# Substitutions in a nanobody against a Eubacteriales DUF6673 protein

The target is a DUF6673 domain-containing protein from Eubacteriales, or possibly one domain of it. Its site is mostly helical and mixes hydrophobic with charged side chains.

Target sequence: MLKVNGLELGFDITAPDDLHRYLDAAKAMDEAAASAPPLPKAEALSTREGLQAYTAYIEGQCKLLTDFVDNAFGDGTCNALLGPKTSLSGLMDVVAALREAVAAQGQQAGERIAAYMPNRATQGEK

Starting nanobody: QLQLQESGPGLVKPSETLSLTCTVSGGPIFSFLSASSWIRQPPGKGLEWIGHILSDGSTYYNPSLENRVTISVDTSKNQFSLKLSSVTAADTAVYYCARAVLLYEGLIYIYYRGQGTLVTVSS

Predicted structure:
Amino acid sequence: MLKVNGLELGFDITAPDDLHRYLDAAKAMDEAAASAPPLPKAEALSTREGLQAYTAYIEGQCKLLTDFVDNAFGDGTCNALLGPKTSLSGLMDVVAALREAVAAQGQQAGERIAAYMPNRATQGEK
Amino acid sequence: QLQLQESGPGLVKPSETLSLTCTVSGGPIFSFLSASSWIRQPPGKGLEWIGHILSDGSTYYNPSLENRVTISVDTSKNQFSLKLSSVTAADTAVYYCARAVLLYEGLIYIYYRGQGTLVTVSS
Repeated sequence: MLKVNGLELGFDITAPDDLHRYLDAAKAMDEAAASAPPLPKAEALSTREGLQAYTAYIEGQCKLLTDFVDNAFGDGTCNALLGPKTSLSGLMDVVAALREAVAAQGQQAGERIAAYMPNRATQGEK
Repeated sequence: QLQLQESGPGLVKPSETLSLTCTVSGGPIFSFLSASSWIRQPPGKGLEWIGHILSDGSTYYNPSLENRVTISVDTSKNQFSLKLSSVTAADTAVYYCARAVLLYEGLIYIYYRGQGTLVTVSS
């Protein structure tokens, strides 16, 4: 189980299907980000076209992050972690929290695996 | 499509500093999850993780190398670099830059890797 923002998610880094789903979702997000239009320059924001481009950029980035969360952890996960209001800053915080929680779970898993390795002298040795 | 290319000298004298640069094209140098990473493969051995840098500037280094390694970024050139000081023959390896996800300290999953560049440490 993975704990994020007070919620428990059914993610286990030692489960191959969960790991593959996480990695595939992360790769898809990187690929989508690489093809996304760039942020409009500040000068463009004084025009209607520039403001429309900015809004589309924000919407696109929000979609990238929402899709990552739900693809990696299951439909509805992003809404449960963020709530009903979508903002890019909120989504960035959710993704950072998920990344940190996955890394912490991976650390614990690695320590458990090392404890079962042959020729270990004692538990807790560094 | 994202591409990574290593550049730098192929020969370094013992006690000097190994310096490599990775140029990233076809996409941004950082992402929310992926790290800009350096790995190496000594002749006849497996891959060894050297370290990585995240978008917030955080660096993480292999504990066996950490006192000799610096990873840095030049965002204006979309490049990141490796400096490994006080090299010996044991540092001879094929060096790769990579885009990877950190799963556990010292364990990464590589999405993209450069072709690699051989660096030989020799008098």

All structures and binding outcomes here come from calculation rather than experiment. Numbering runs sequentially along each chain, without an antibody scheme, and residues belong to the nanobody unless labelled as the target's. Each candidate is compared with the parent sequence, the best design so far.

## Tyrosine 109 to aspartate, tyrosine 111 to leucine

In CDR3, Tyr109 rests on target Leu23, and Tyr111 on target Ala26 and Lys27. The candidate is predicted to weaken binding. No reliable placement emerges, so contacts cannot explain the loss.

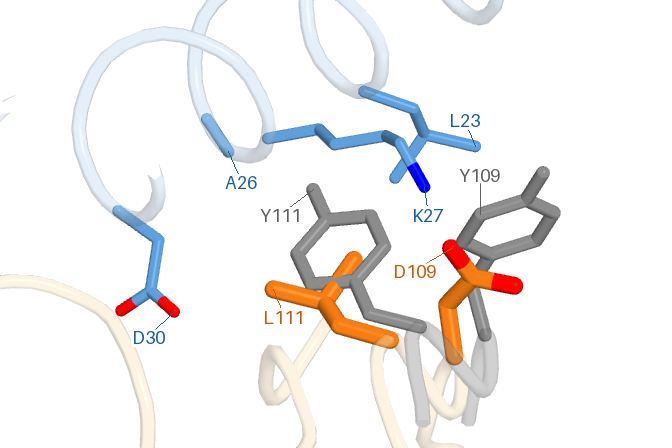
Tyrosine 109 to aspartate and tyrosine 111 to leucine, with old side chains gray, new ones orange, and target residues, including Leu23 and Lys27, blue. The close-ups each come from a single predicted structure, whose polar contacts are dashed; a bond that most other predictions lack is treated as absent in the text.

## Leucine 103 to alanine, tyrosine 104 to histidine

Also in CDR3, Leu103 touches target Leu19, while Tyr104 meets target Gly106 and Gln107. This pair comes out behind in the prediction. Its placement is uncertain, leaving lost hydrophobic surface as a tentative explanation.

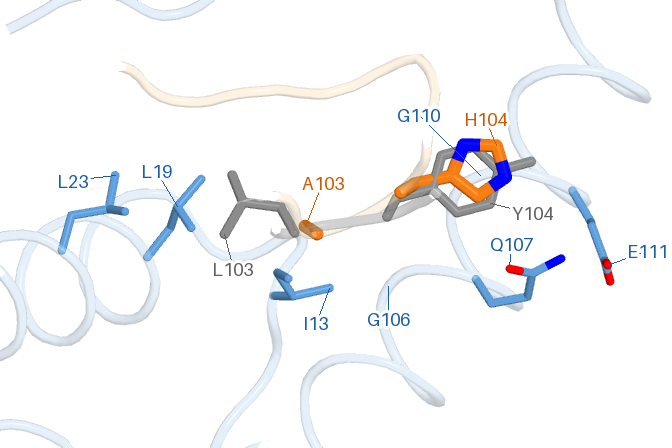
Leucine 103 to alanine and tyrosine 104 to histidine, near target Leu19 and Gln107.

## Leucine 33 to valine, leucine 54 to tyrosine

CDR1's Leu33 sits among target Ala26, Met29, Phe68, Val95 and Arg99; CDR2's Leu54 has no stable partner. The substitutions are predicted to strengthen binding and are kept. The nanobody shifts, and Val33 trades target Val95 and Arg99 for target Tyr22. Tyr54 lies against target Arg99, which gains a salt bridge to Asp56. Aromatic rings pair well with arginine, but either substitution could be responsible.

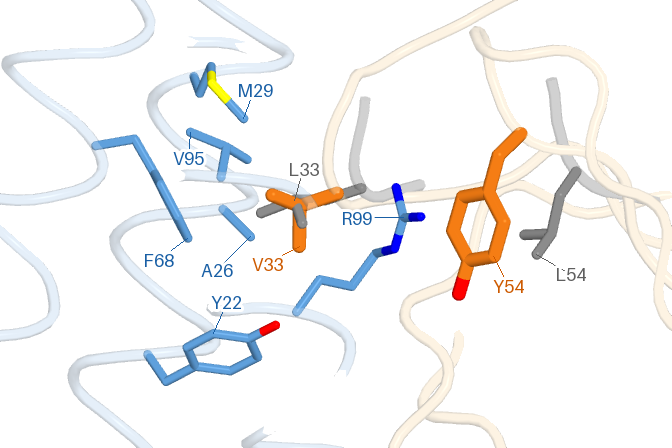
Leucine 33 to valine and leucine 54 to tyrosine, near target Phe68 and Arg99.

## Proline 28 to phenylalanine, valine 33 to tyrosine

CDR1's Pro28 touches target Ala33 and Ala34, while Val33 occupies the pocket around target Met29 and Phe68. The candidate comes out far behind in the prediction, with no dependable placement. Two large rings may not fit here.

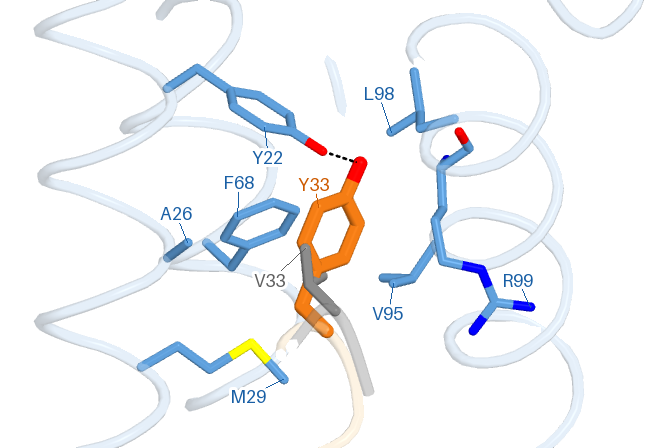
Valine 33 to tyrosine, among target Tyr22, Met29 and Phe68.

## Proline 28 to valine, tyrosine 104 to glutamine

Pro28 meets target Ala33 and Ala34; Tyr104 covers target Gly106 and Gln107. Predicted binding is about unchanged, and the parent sequence stays. In a shifted complex, Val28 keeps only target Ala33 and Gln104 merely grazes the helix, suggesting the ring is dispensable.

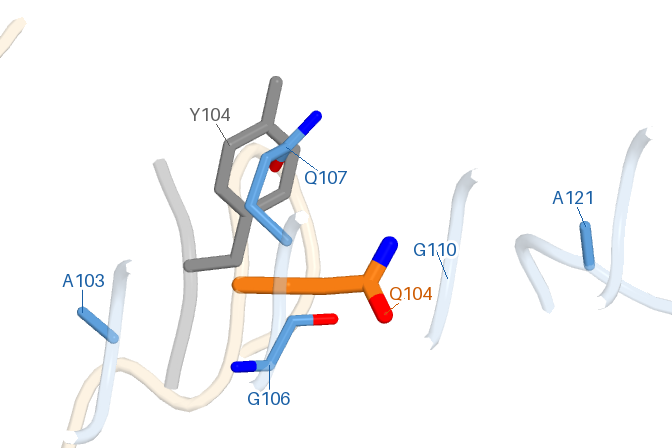
Tyrosine 104 to glutamine, beside target Gly106 and Gln107.

## Serine 58 to lysine, tyrosine 111 to leucine

CDR2's Ser58 lacks a lasting contact. Tyr111 touches target Ala26 and Lys27 and hydrogen-bonds to the backbone of target Leu23. The candidate comes out ahead in the prediction and becomes the parent sequence. Lys58 forms a salt bridge with target Glu100, Leu111 retains target Lys27, and framework residues reach the target's tail. Charge pairing plausibly helps, though it is not tested alone.

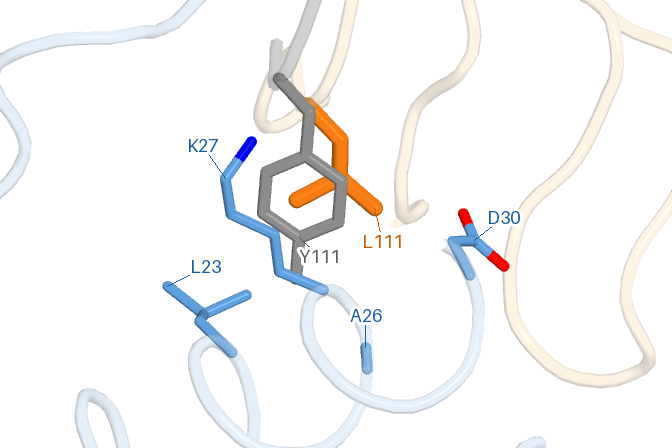
Tyrosine 111 to leucine, beside target Ala26 and Lys27.

## Tyrosine 54 to glutamine, valine 101 to leucine

Tyr54 leans on target Arg99, and CDR3's Val101 on target Leu23. Together the substitutions are predicted to weaken binding. Leu101 adds target Ala26, but Gln54 only brushes the arginine, the nanobody moves, and several framework contacts disappear. The added bulk or the lost ring may unsettle the fit.

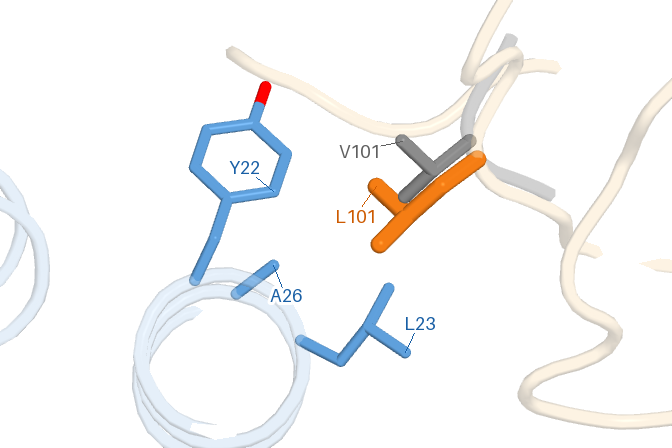
Valine 101 to leucine, near target Tyr22, Leu23 and Ala26.

## Glutamate 105 to serine, tyrosine 109 to valine

CDR3's Glu105 makes backbone hydrogen bonds to target Gln107 and Gln123; Tyr109 spans target Leu23, Met117 and Asn119. In the prediction, this candidate comes out behind. Ser105 keeps only target Gln107 and Val109 only target Leu23, so reduced reach may be the cost.

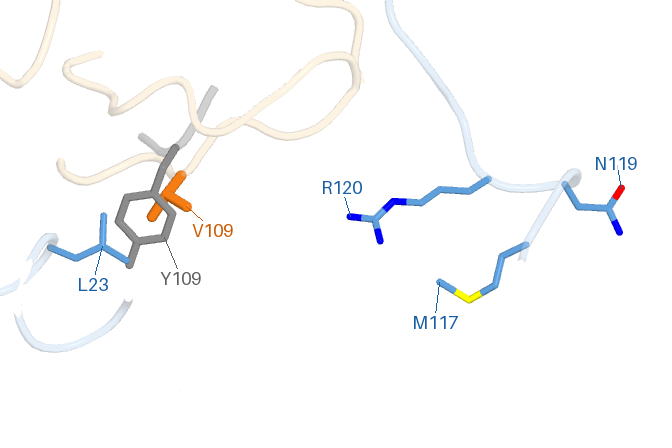
Tyrosine 109 to valine, near target Leu23, Met117 and Asn119.

## Tyrosine 104 to glycine

Tyr104 now covers target Gly106, Gln107 and Gly110, and hydrogen-bonds to the backbone of target Gly110 and Glu111. Removing its side chain is predicted to strengthen binding, and glycine is carried forward. Gly104 only skims the helix and some framework contacts vanish, so contacts do not explain the gain. A smaller, more flexible residue may let the loop settle.

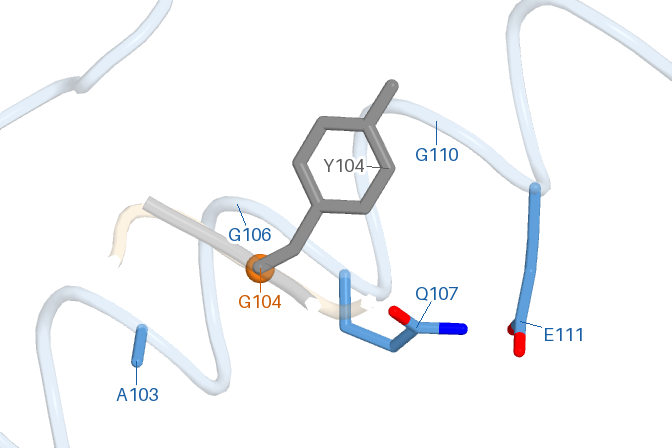
Tyrosine 104 to glycine, beside target Gly106, Gln107 and Gly110.

## Leucine 103 to tryptophan, tyrosine 112 to asparagine

Leu103 contacts target Ile13 and Leu19, while CDR3's Tyr112 grazes target Lys27, Asp30 and Glu31. The pair comes out behind in the prediction. Trp103 adds target Leu23, and Asn112 has no stable partner. The rigid indole may fit less well despite its reach.

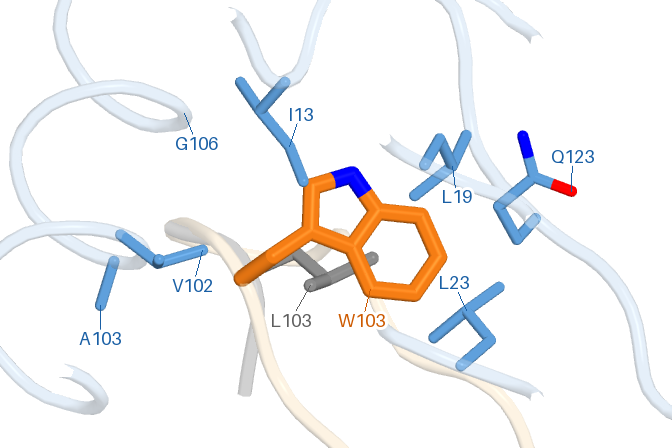
Leucine 103 to tryptophan, among target Ile13, Leu19 and Leu23.

## Isoleucine 108 to glutamate

Ile108, in CDR3, makes no persistent target contact. The substitution is predicted to weaken binding. Glu108 makes none either, so any effect is probably indirect, perhaps through loop shape or charge.

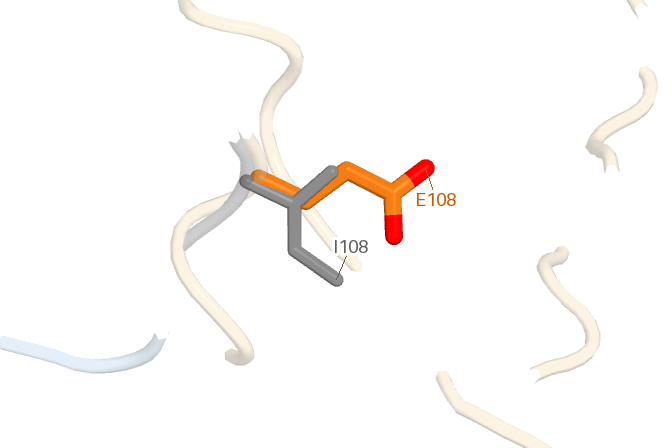
Isoleucine 108 to glutamate, with no target residue close enough to draw.

## Glycine 104 to tryptophan, tyrosine 112 to arginine

Gly104 skims target Ala103, Gly106 and Gln107; Tyr112 brushes target Lys27, Asp30 and Glu31. This candidate comes out behind in the prediction. Trp104 reaches target Ile13 and Gly106, Arg112 finds no partner, and Asp56 nears target Glu100. Crowding or repulsion between those acids may contribute.

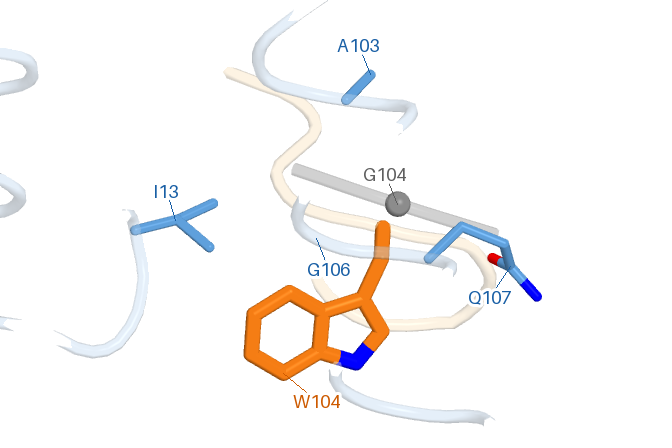
Glycine 104 to tryptophan, near target Ile13 and Gly106.

## Tyrosine 54 to aspartate, tyrosine 109 to aspartate

These tyrosines rest on target Arg99 and Leu23, respectively. Replacing both is predicted to weaken binding greatly. Asp54 hardly reaches the arginine, Asp109 stays against the leucine, and the Lys58 salt bridge breaks. Acids probably suit neither that hydrophobic surface nor the neighborhood of target Glu100.

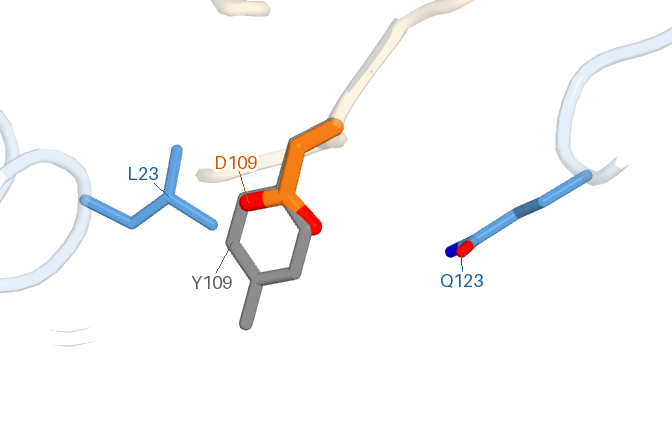
Tyrosine 109 to aspartate, near target Leu23 and Gln123.

## Phenylalanine 30 to serine, leucine 102 to proline

CDR1's Phe30 has no lasting contact, and CDR3's Leu102 grazes target Ala103. The candidate comes out ahead in the prediction, and both substitutions are kept. Neither new residue holds the target. Val33 regains target Tyr22, while the Lys58 salt bridge and some CDR1 contacts go. These changes leave the gain unexplained, though proline may stiffen CDR3 usefully.

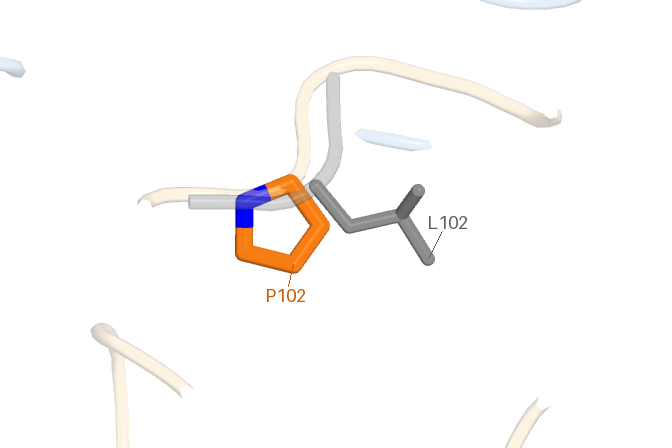
Leucine 102 to proline, with no target residue near enough to show.

## Tyrosine 54 to threonine, glycine 104 to alanine

Tyr54 lies on target Arg99, and Gly104 skims the helix around target Gly106. The prediction is about level, so the parent sequence stands. Ala104 contacts target Gly106 and Gln107, while Thr54 disengages and the Asp56 salt bridge is lost. Gains and losses may cancel.

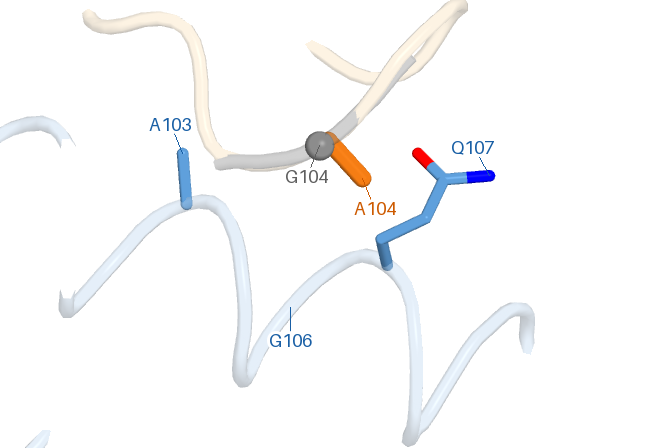
Glycine 104 to alanine, beside target Ala103, Gly106 and Gln107.

## Valine 33 to isoleucine, leucine 103 to tryptophan

Val33 touches target Tyr22, Met29 and Phe68; Leu103 nestles among target Ile13, Leu19, Tyr22 and Leu23. Enlarging both is predicted to weaken binding. Ile33 reproduces the original leucine's contacts, Trp103 keeps only target Ile13 and Leu19, and Ser31 loses its hydrogen bond to target Asp30. Extra bulk may prevent close seating.

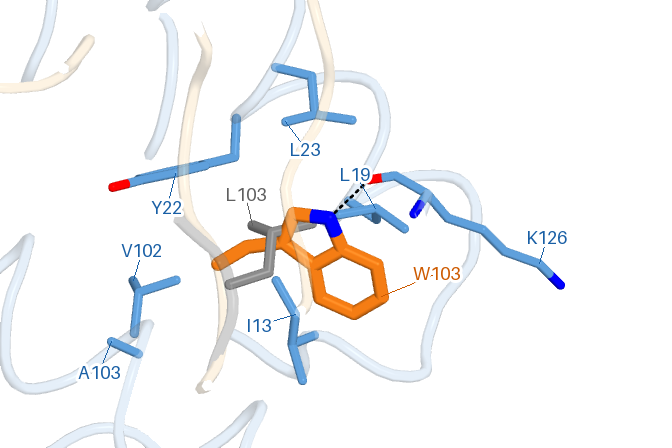
Leucine 103 to tryptophan, among target Ile13, Leu19, Tyr22 and Leu23.

## The resulting design

The best design comes out far ahead of the start in the prediction. It carries Ser30, Val33, Tyr54, Lys58, Pro102, Gly104 and Leu111.

Final sequence: QLQLQESGPGLVKPSETLSLTCTVSGGPISSFVSASSWIRQPPGKGLEWIGHIYSDGKTYYNPSLENRVTISVDTSKNQFSLKLSSVTAADTAVYYCARAVPLGEGLIYILYRGQGTLVTVSS

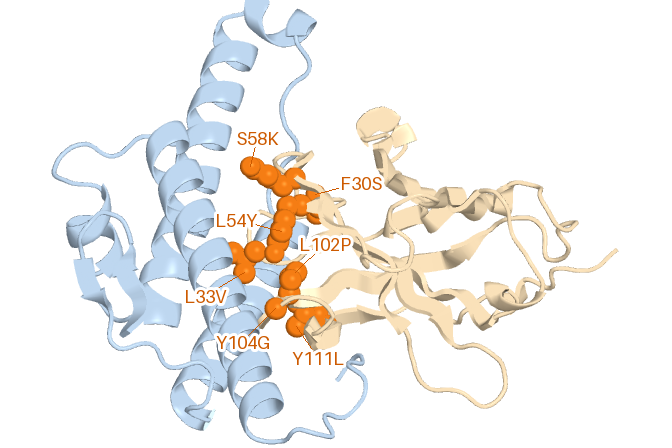
The final complex, with the target pale blue, the nanobody pale orange and substituted side chains as orange spheres.

The predictions favor moderately sized hydrophobic anchors: Val33 against target Tyr22, Met29 and Phe68, and Leu103 against target Ile13, Leu19, Tyr22 and Leu23. Val101 and Tyr109 also cover target Leu23, and Phe32 meets target Met92.

Polar contacts surround these anchors. Target Asp30 pairs with the nanobody's Ser31, Ser34 and Arg99. The target's own Arg99 takes Asp56 and the ring of Tyr54, although a candidate without that ring holds level. Tyr60 hydrogen-bonds to target Glu100, and Glu105 makes a backbone hydrogen bond with target Gln107.

Single substitutions favor glycine over tyrosine at 104 and isoleucine over glutamate at 108. Paired substitutions, which are harder to attribute, argue against extra bulk at 33, 101 and 103, alanine at 103, and acids at 54 and 109. Overall, the predictions favor compact hydrophobic side chains bordered by matching charges over large rings that simply add contacts.